Edits to a nanobody against an Aeromonas phage tail assembly chaperone

The target was a phage tail assembly chaperone from Aeromonas, or possibly one domain of it.

Target sequence: MNNIDWSQKITPSMRAAEIAKSVRALRDSKLSESGWLVERHRDELEHLTSTALSAEQYVELQAYRQQLRDWPEQPGWPNIEMPSPPDWLALLLK

Starting nanobody, numbered sequentially along the chain: QVQLQESGGGLVQAGDSLRLSCAASGRTFYIRAMGWFRQAPGKEREFVAGISLRSGSAHYADFVKGRFTISRDNVKNTVYLQMNSLKPEDTAVYYCAAGPGPSLYGSERYVAYWGQGTQVTVSS

The two are predicted to dock like this:
Amino acid sequence: MNNIDWSQKITPSMRAAEIAKSVRALRDSKLSESGWLVERHRDELEHLTSTALSAEQYVELQAYRQQLRDWPEQPGWPNIEMPSPPDWLALLLK
Amino acid sequence: QVQLQESGGGLVQAGDSLRLSCAASGRTFYIRAMGWFRQAPGKEREFVAGISLRSGSAHYADFVKGRFTISRDNVKNTVYLQMNSLKPEDTAVYYCAAGPGPSLYGSERYVAYWGQGTQVTVSS
Repeated sequence: MNNIDWSQKITPSMRAAEIAKSVRALRDSKLSESGWLVERHRDELEHLTSTALSAEQYVELQAYRQQLRDWPEQPGWPNIEMPSPPDWLALLLK
Repeated sequence: QVQLQESGGGLVQAGDSLRLSCAASGRTFYIRAMGWFRQAPGKEREFVAGISLRSGSAHYADFVKGRFTISRDNVKNTVYLQMNSLKPEDTAVYYCAAGPGPSLYGSERYVAYWGQGTQVTVSS
């Protein structure tokens, strides 16, 4: 007896739609988890305090986040690699 | 942080070839695309060529018209720009660029690191 449930067969079109939905959700999550770092940096600059991120780290973060925002609009999406987060970012999100 | 070091610029005659090199050092794990921009005197910096470091997929500005070829050596963390059939209008400072996405998409908005630039001068 074959244990495959044919009523649950996933077509190529349905699989593509699920992949796109999942990749968009991942992109949104990466923007959401890193957004507080942008807000803190701007607040620190506005209040003339020292900043936890260096100017170089802030540029890296903003390049990464800009790539994430535009990622779904790029040729080949969702089948292109996710932008690479700065190596220091994961340490700050723990 | 990442440092980009260009080399290979110089003075040549129209019709000549040059090969530019850009070596990346430091925390290169962050870099997923590299490429070249150029800036002629009195003009805005413009995209020349870019390459994905993972796929090797290359993109070129329209003015290149098959004259330039970008390539990579991931062992050396280096990209090259082979420039053939050079014209006086190719005279510019050529900047290496690198970013965290799969491509620079011809835009400075995706660049996280810039080199210091190398001068290319093409005389008629």

Binding was never measured, and all the structures and outcomes described here were computed predictions.

The first mutant combined Tyr30Asp, Ser103Gly, Tyr105Glu and Tyr113Phe, and came out behind the starting nanobody in the prediction. Originally, binder Tyr30 had rested against target Glu60 and the Ser84 to Pro86 loop, Tyr105 against target Gln74 and Pro75, and Tyr113 and the Ser103 backbone had hydrogen-bonded to target Glu60 and Gln67, respectively. The mutant could not be placed reliably. Its new carboxylates may have suited this acidic surface poorly, but no single edit could be blamed.

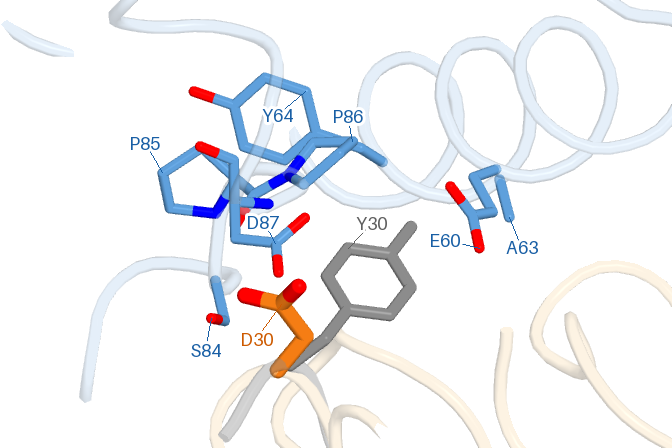
Tyr30Asp overlaid on the starting pose near target Glu60 and Ser84 to Asp87, with the old side chain gray, the new one orange and target residues blue. Each close-up shows one of several predicted models, with close polar atoms joined by dashes; the text counts only contacts that most of the models share.

Phe29Ser, Tyr30Ser, Ile31Val and Ser57Ile together made the modelled interaction much stronger. In CDR1, Phe29 had only grazed target Ser84, whereas Ser29 hydrogen-bonded to target Asp87. Binder Ser30 gave up the tyrosine's packing and hydrogen bond, and positions 31 and 57 had no lasting contact before or after. Elsewhere, binder Pro102 gained packing against target Gln67, and binder Arg27 lost its salt bridge to target Asp87. Small polar residues may have fitted the target loop better, although none was tested alone. This mutant became the parent sequence.

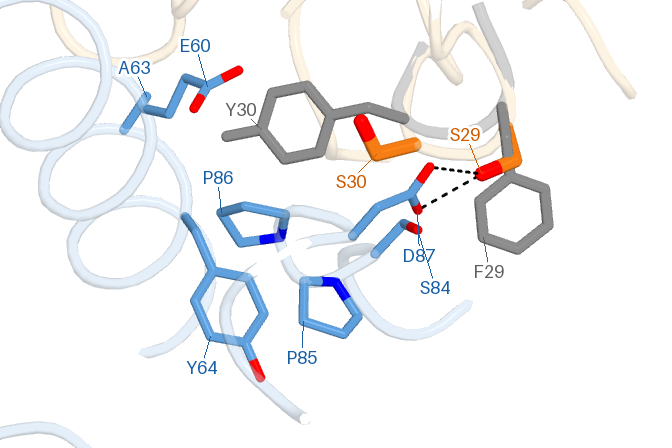
Tyr30Ser and Phe29Ser beside target Glu60 and Ser84 to Asp87.

With Gly101Tyr alone, the modelled interaction became much weaker. This CDR3 glycine had lightly touched target Gln67, Glu81 and Pro83, and with tyrosine no dependable arrangement emerged. There was probably too little room for a ring between the target's helix and loop.

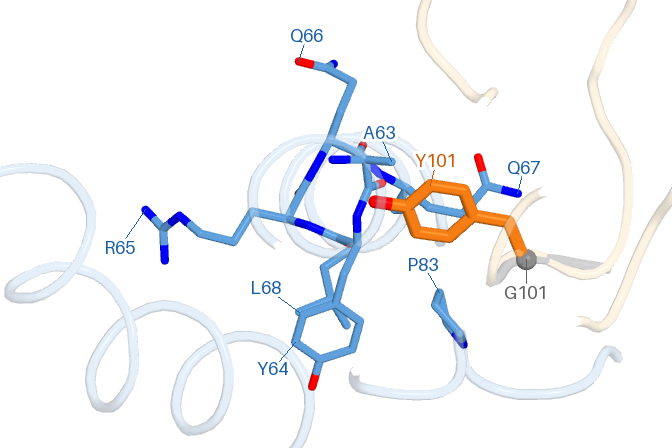
Gly101Tyr overlaid on the parent pose, with target Ala63 to Leu68 and Pro83.

Pairing Arg27Ile with Gly101Tyr put the next mutant far behind in the prediction. Binder Arg27 had lain against target Asp87, but the new complex was too uncertain to describe. Since Gly101Tyr had been damaging by itself, the isoleucine's share remained unknown.

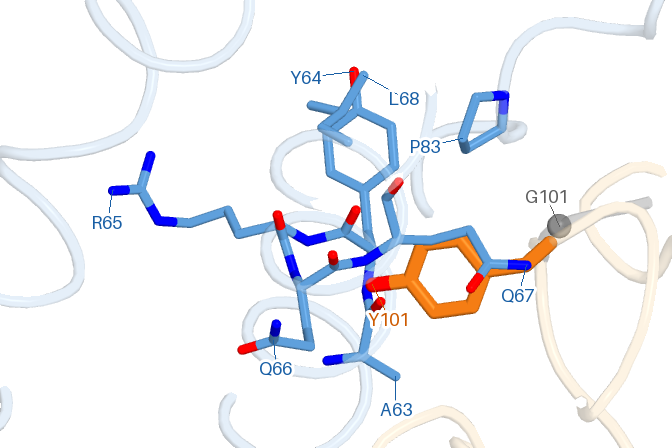
Gly101Tyr from the double mutant, overlaid near target Tyr64, Gln67 and Pro83.

The single edit Arg27Asp greatly weakened the modelled interaction. It replaced a long, positive side chain that touched target Asp87 with a short, negative one, and the nanobody no longer took up a well-defined position. Repulsion between the carboxylates was a plausible cause, as was the loss of reach.

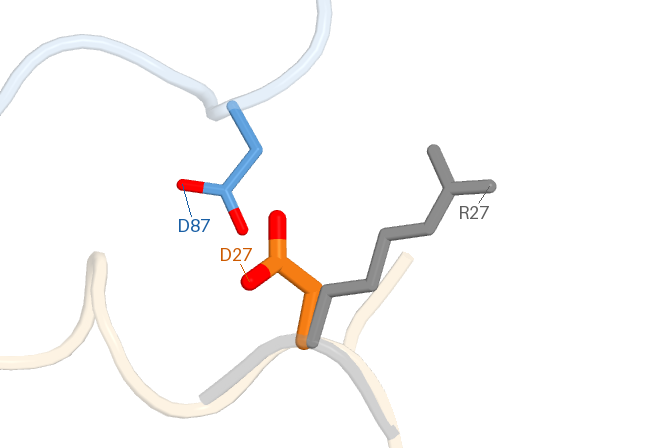
Arg27Asp overlaid on the parent pose beside target Asp87.

A mutant carrying Ser30Tyr, Gly99Ser, Pro100Phe and Ser103Arg fell far behind in the prediction. In the parent sequence, Pro100 had sat against target Ala63 and Tyr64 and shared a backbone hydrogen bond with target Ser84. The binder's Ser103 backbone had bonded to target Gln67, while Gly99 had no persistent partner. Enlarging all these residues may have crowded the site or reshaped CDR3, but there was no trustworthy structure to confirm either.

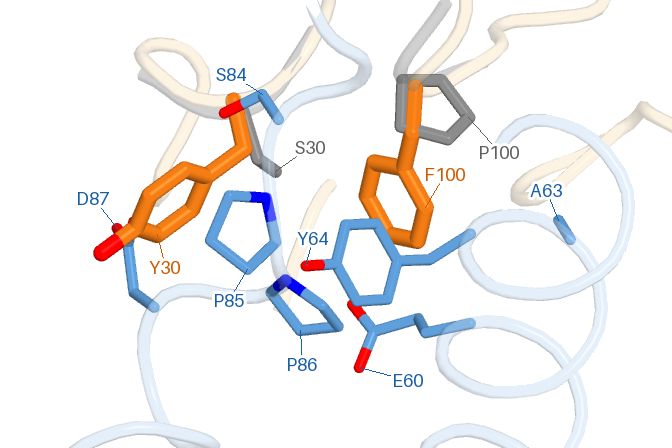
Pro100Phe and Ser30Tyr overlaid near target Glu60, Ala63, Tyr64 and Ser84.

Ser103Ala with Tyr110Asn left the modelled interaction much weaker. Binder Tyr110 had lain along target Gln66, Gln67 and Asp70 and hydrogen-bonded to that aspartate, a span asparagine was unlikely to cover. Alanine could in principle have kept the backbone bond made by binder Ser103. The lost ring was thus the likelier cause, though the edits were not separated and the mutant's placement was uncertain.

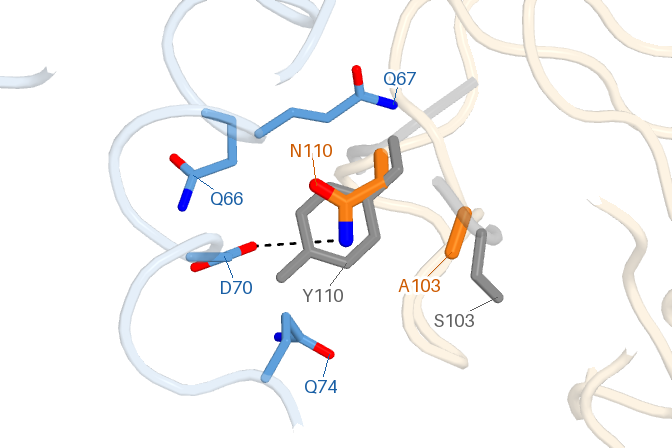
Tyr110Asn and Ser103Ala with target Gln66, Gln67, Asp70 and Gln74.

Next came Ser29Gly, Ser30Asn, Pro102Leu and Tyr110Phe, which the prediction put far behind the parent sequence. The edits removed the hydroxyls that had bonded binder Ser29 to target Asp87 and binder Tyr110 to target Asp70. They also replaced the rigid proline that had rested against target Gln67 and Glu81, and the lightly engaged binder Ser30. Lost hydrogen bonds or a looser CDR3 might explain why no convincing complex formed.

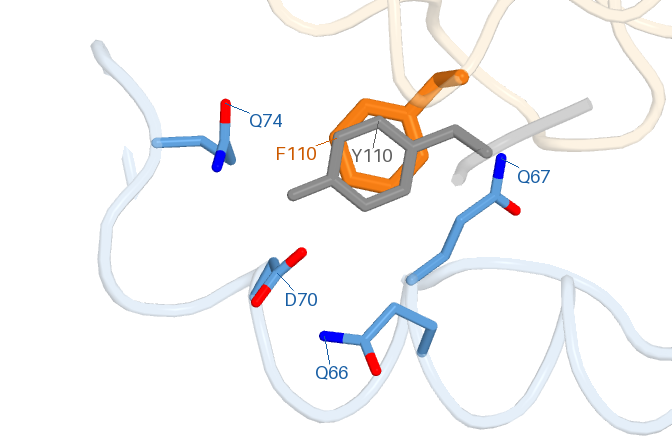
Tyr110Phe with target Gln66, Gln67, Asp70 and Gln74.

When Pro100Thr was combined with Tyr105Phe, the modelled interaction weakened sharply. Binder Pro100 had fitted against target Ala63 and Tyr64, and binder Tyr105 against target Gln74; the new contacts could not be assigned. Threonine, being more polar and less constrained, may have been a poor substitute for proline, but an effect of the missing tyrosine hydroxyl could not be excluded.

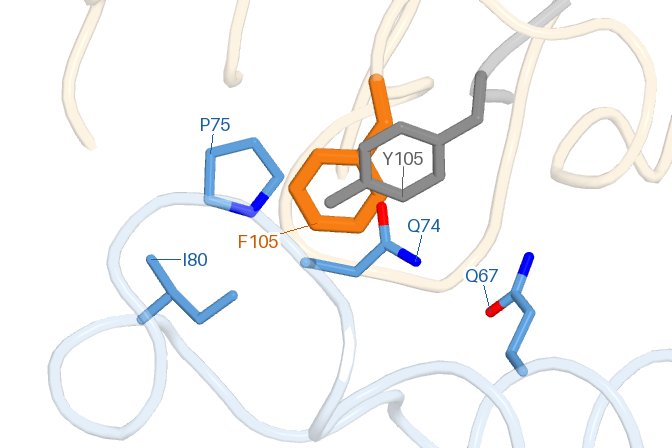
Tyr105Phe with target Gln67, Gln74, Pro75 and Ile80.

The mutant with Arg27Lys and Ala58Thr came out ahead in the prediction. Lysine kept the positive charge and lay against target Asp87 as arginine had. Position 58 in CDR2 had no lasting contact in either form, and binder Pro102 lost its packing against target Glu81. These contacts did not explain the gain. Both edits entered the parent sequence.

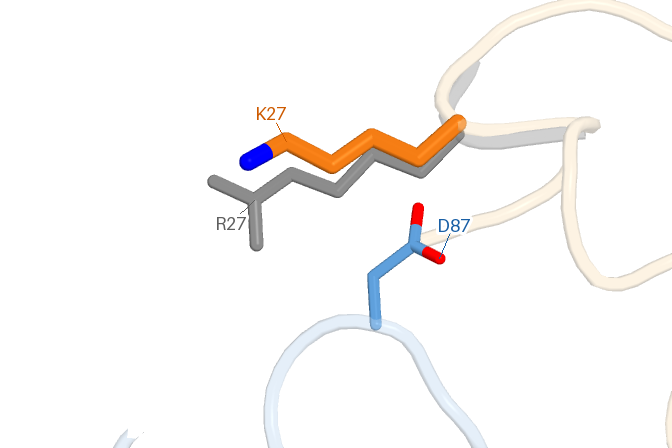
Arg27Lys beside target Asp87.

Lys27Arg, Val31Ile, Arg32Tyr and Thr58Ala together gave a much weaker modelled interaction. Three of these restored earlier residues, and only Arg32Tyr was new. Binder Arg32 had formed a salt bridge with target Glu81 and a hydrogen bond with target Ser84. Losing that arginine probably helped leave the complex ill-defined, although the reversions may also have contributed.

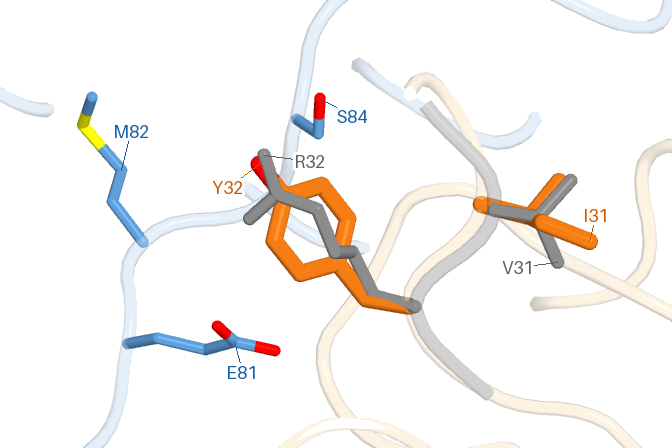
Arg32Tyr and Val31Ile overlaid near target Glu81, Met82 and Ser84.

Made alone, Arg32Gln came out far behind in the prediction. Glutamine can donate hydrogen bonds, but it is shorter and uncharged, so it could not replace the salt bridge to target Glu81. This one edit was enough to leave the nanobody without a reliable placement, suggesting that the site needed arginine's charge, reach or both.

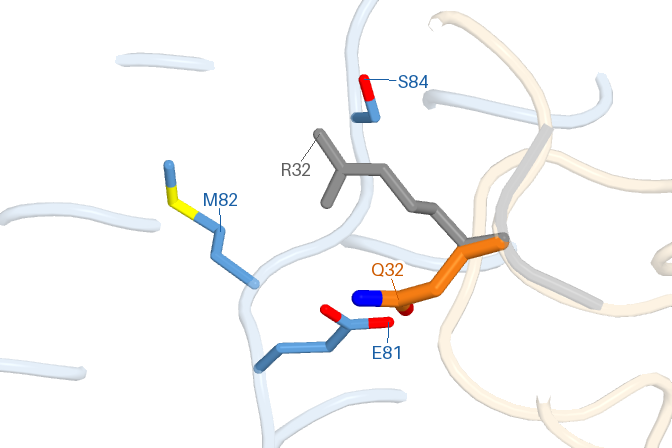
Arg32Gln overlaid on the parent pose near target Glu81, Met82 and Ser84.

Combining Arg54Val, Gly101Lys, Tyr110Phe and Tyr113Trp made the modelled interaction far weaker. Binder Arg54 had formed a salt bridge with target Glu81, and the hydroxyl-bearing Tyr110 and Tyr113 had hydrogen-bonded to target Asp70 and Glu60. The mutant lacked that charge and both hydroxyls, and again put a large residue at binder position 101. With its geometry unresolved, any of these could have been responsible.

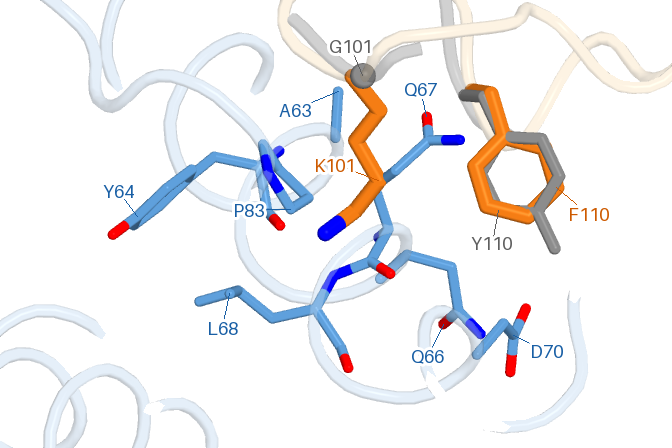
Tyr110Phe and Gly101Lys overlaid near target Tyr64, Gln66, Gln67, Asp70 and Pro83.

Tyr105Lys strengthened the modelled interaction. The tyrosine had leaned on target Gln74, whereas the lysine found no steady partner. Binder Lys27 and Pro102 also lost their packing against target Asp87 and Gln67, and binder Arg109 its salt bridge to target Asp70. Direct contacts therefore did not account for the gain, though the added positive charge may have complemented the acidic surface from a distance. The edit was carried forward.

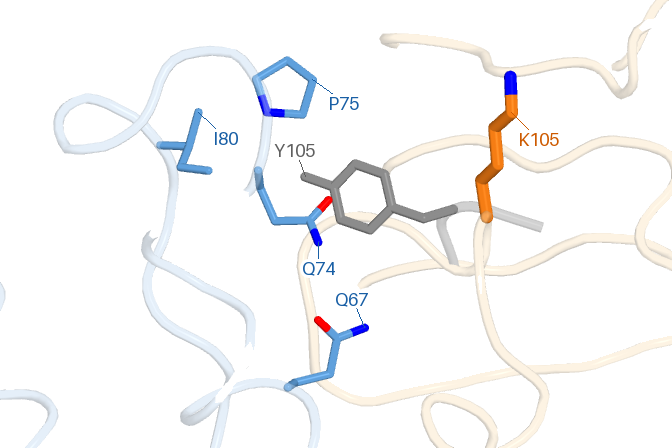
Tyr105Lys with target Gln67, Gln74, Pro75 and Ile80.

Ser52Gly came out about level with the parent sequence in the prediction. Neither residue at this CDR2 position engaged the target steadily. Binder Pro100 gained packing against target Ser84, while binder Arg109 came near the like charge of target Arg69, changes that may have offset each other. The edit was not kept.

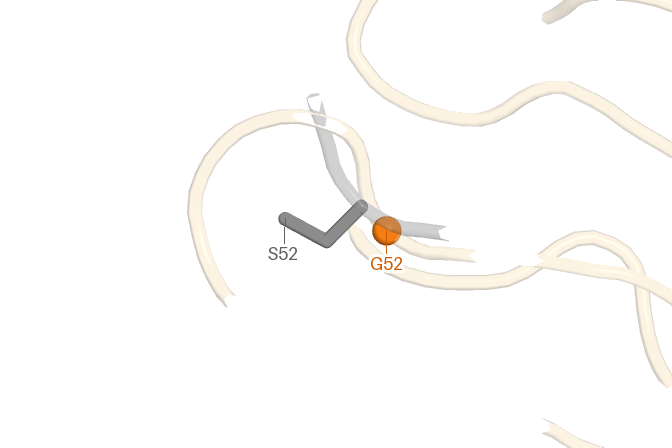
Ser52Gly, with no target residue near enough to be drawn.

With Lys27Tyr and Ala112Val, the modelled interaction was much weaker. Binder Lys27 had only brushed target Asp87, and binder Ala112 had sat against target Glu60. No credible arrangement was found for the mutant. Removing a positive charge near the aspartate or pressing a branched side chain against the helix could each have mattered.

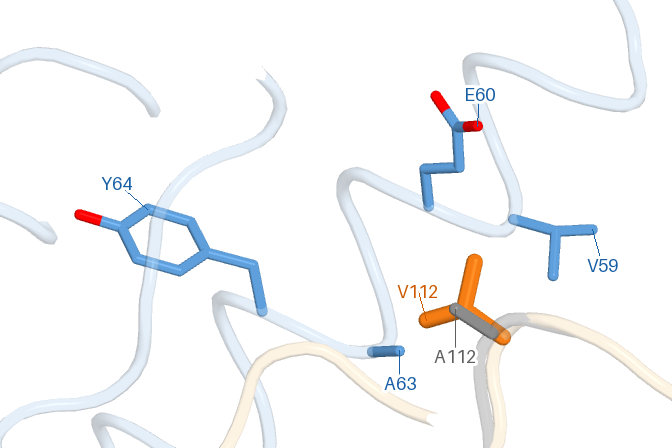
Ala112Val overlaid near target Val59, Glu60, Ala63 and Tyr64.

The best design overall was the one produced by Tyr105Lys, which also carried Arg27Lys, Phe29Ser, Tyr30Ser, Ile31Val, Ser57Ile and Ala58Thr. It came out far ahead of the starting nanobody in the prediction, and its interface was modelled with confidence.

Final sequence: QVQLQESGGGLVQAGDSLRLSCAASGKTSSVRAMGWFRQAPGKEREFVAGISLRSGITHYADFVKGRFTISRDNVKNTVYLQMNSLKPEDTAVYYCAAGPGPSLKGSERYVAYWGQGTQVTVSS

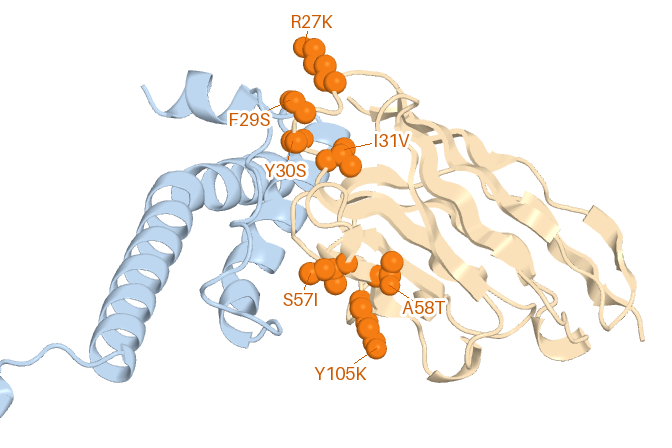
The whole final complex, with the target pale blue, the binder pale orange and side chains that differ from the start as orange spheres.

The predictions favored a binder that covered the target's helix with CDR3 and met the neighboring loop with arginines. Binder Pro100 supplied a compact ring against target Ala63 and Tyr64, and the backbones of Pro100 and Ser103 bonded to target Ser84 and Gln67. Binder Tyr110 and Tyr113 combined aromatic packing with hydrogen bonds to target Asp70 and Glu60, supported by binder Arg109 against target Gln66 and the small binder Ala112 against target Glu60. At the loop, binder Arg32 held target Glu81 by a salt bridge and Ser84 by a hydrogen bond, while binder Arg54 lay against the same glutamate.

Around this core, the predictions favored lysine at binder position 105, a positive residue at 27 and, as part of a group of edits, serines at 29 and 30, although none made a firm contact in the final model. Single edits argued most clearly against an acid at binder position 27, loss of Arg32 and a bulky replacement for Gly101. Replacing Pro100, Tyr110 or Tyr113 was also disfavored, but that evidence came only from mutants with several edits.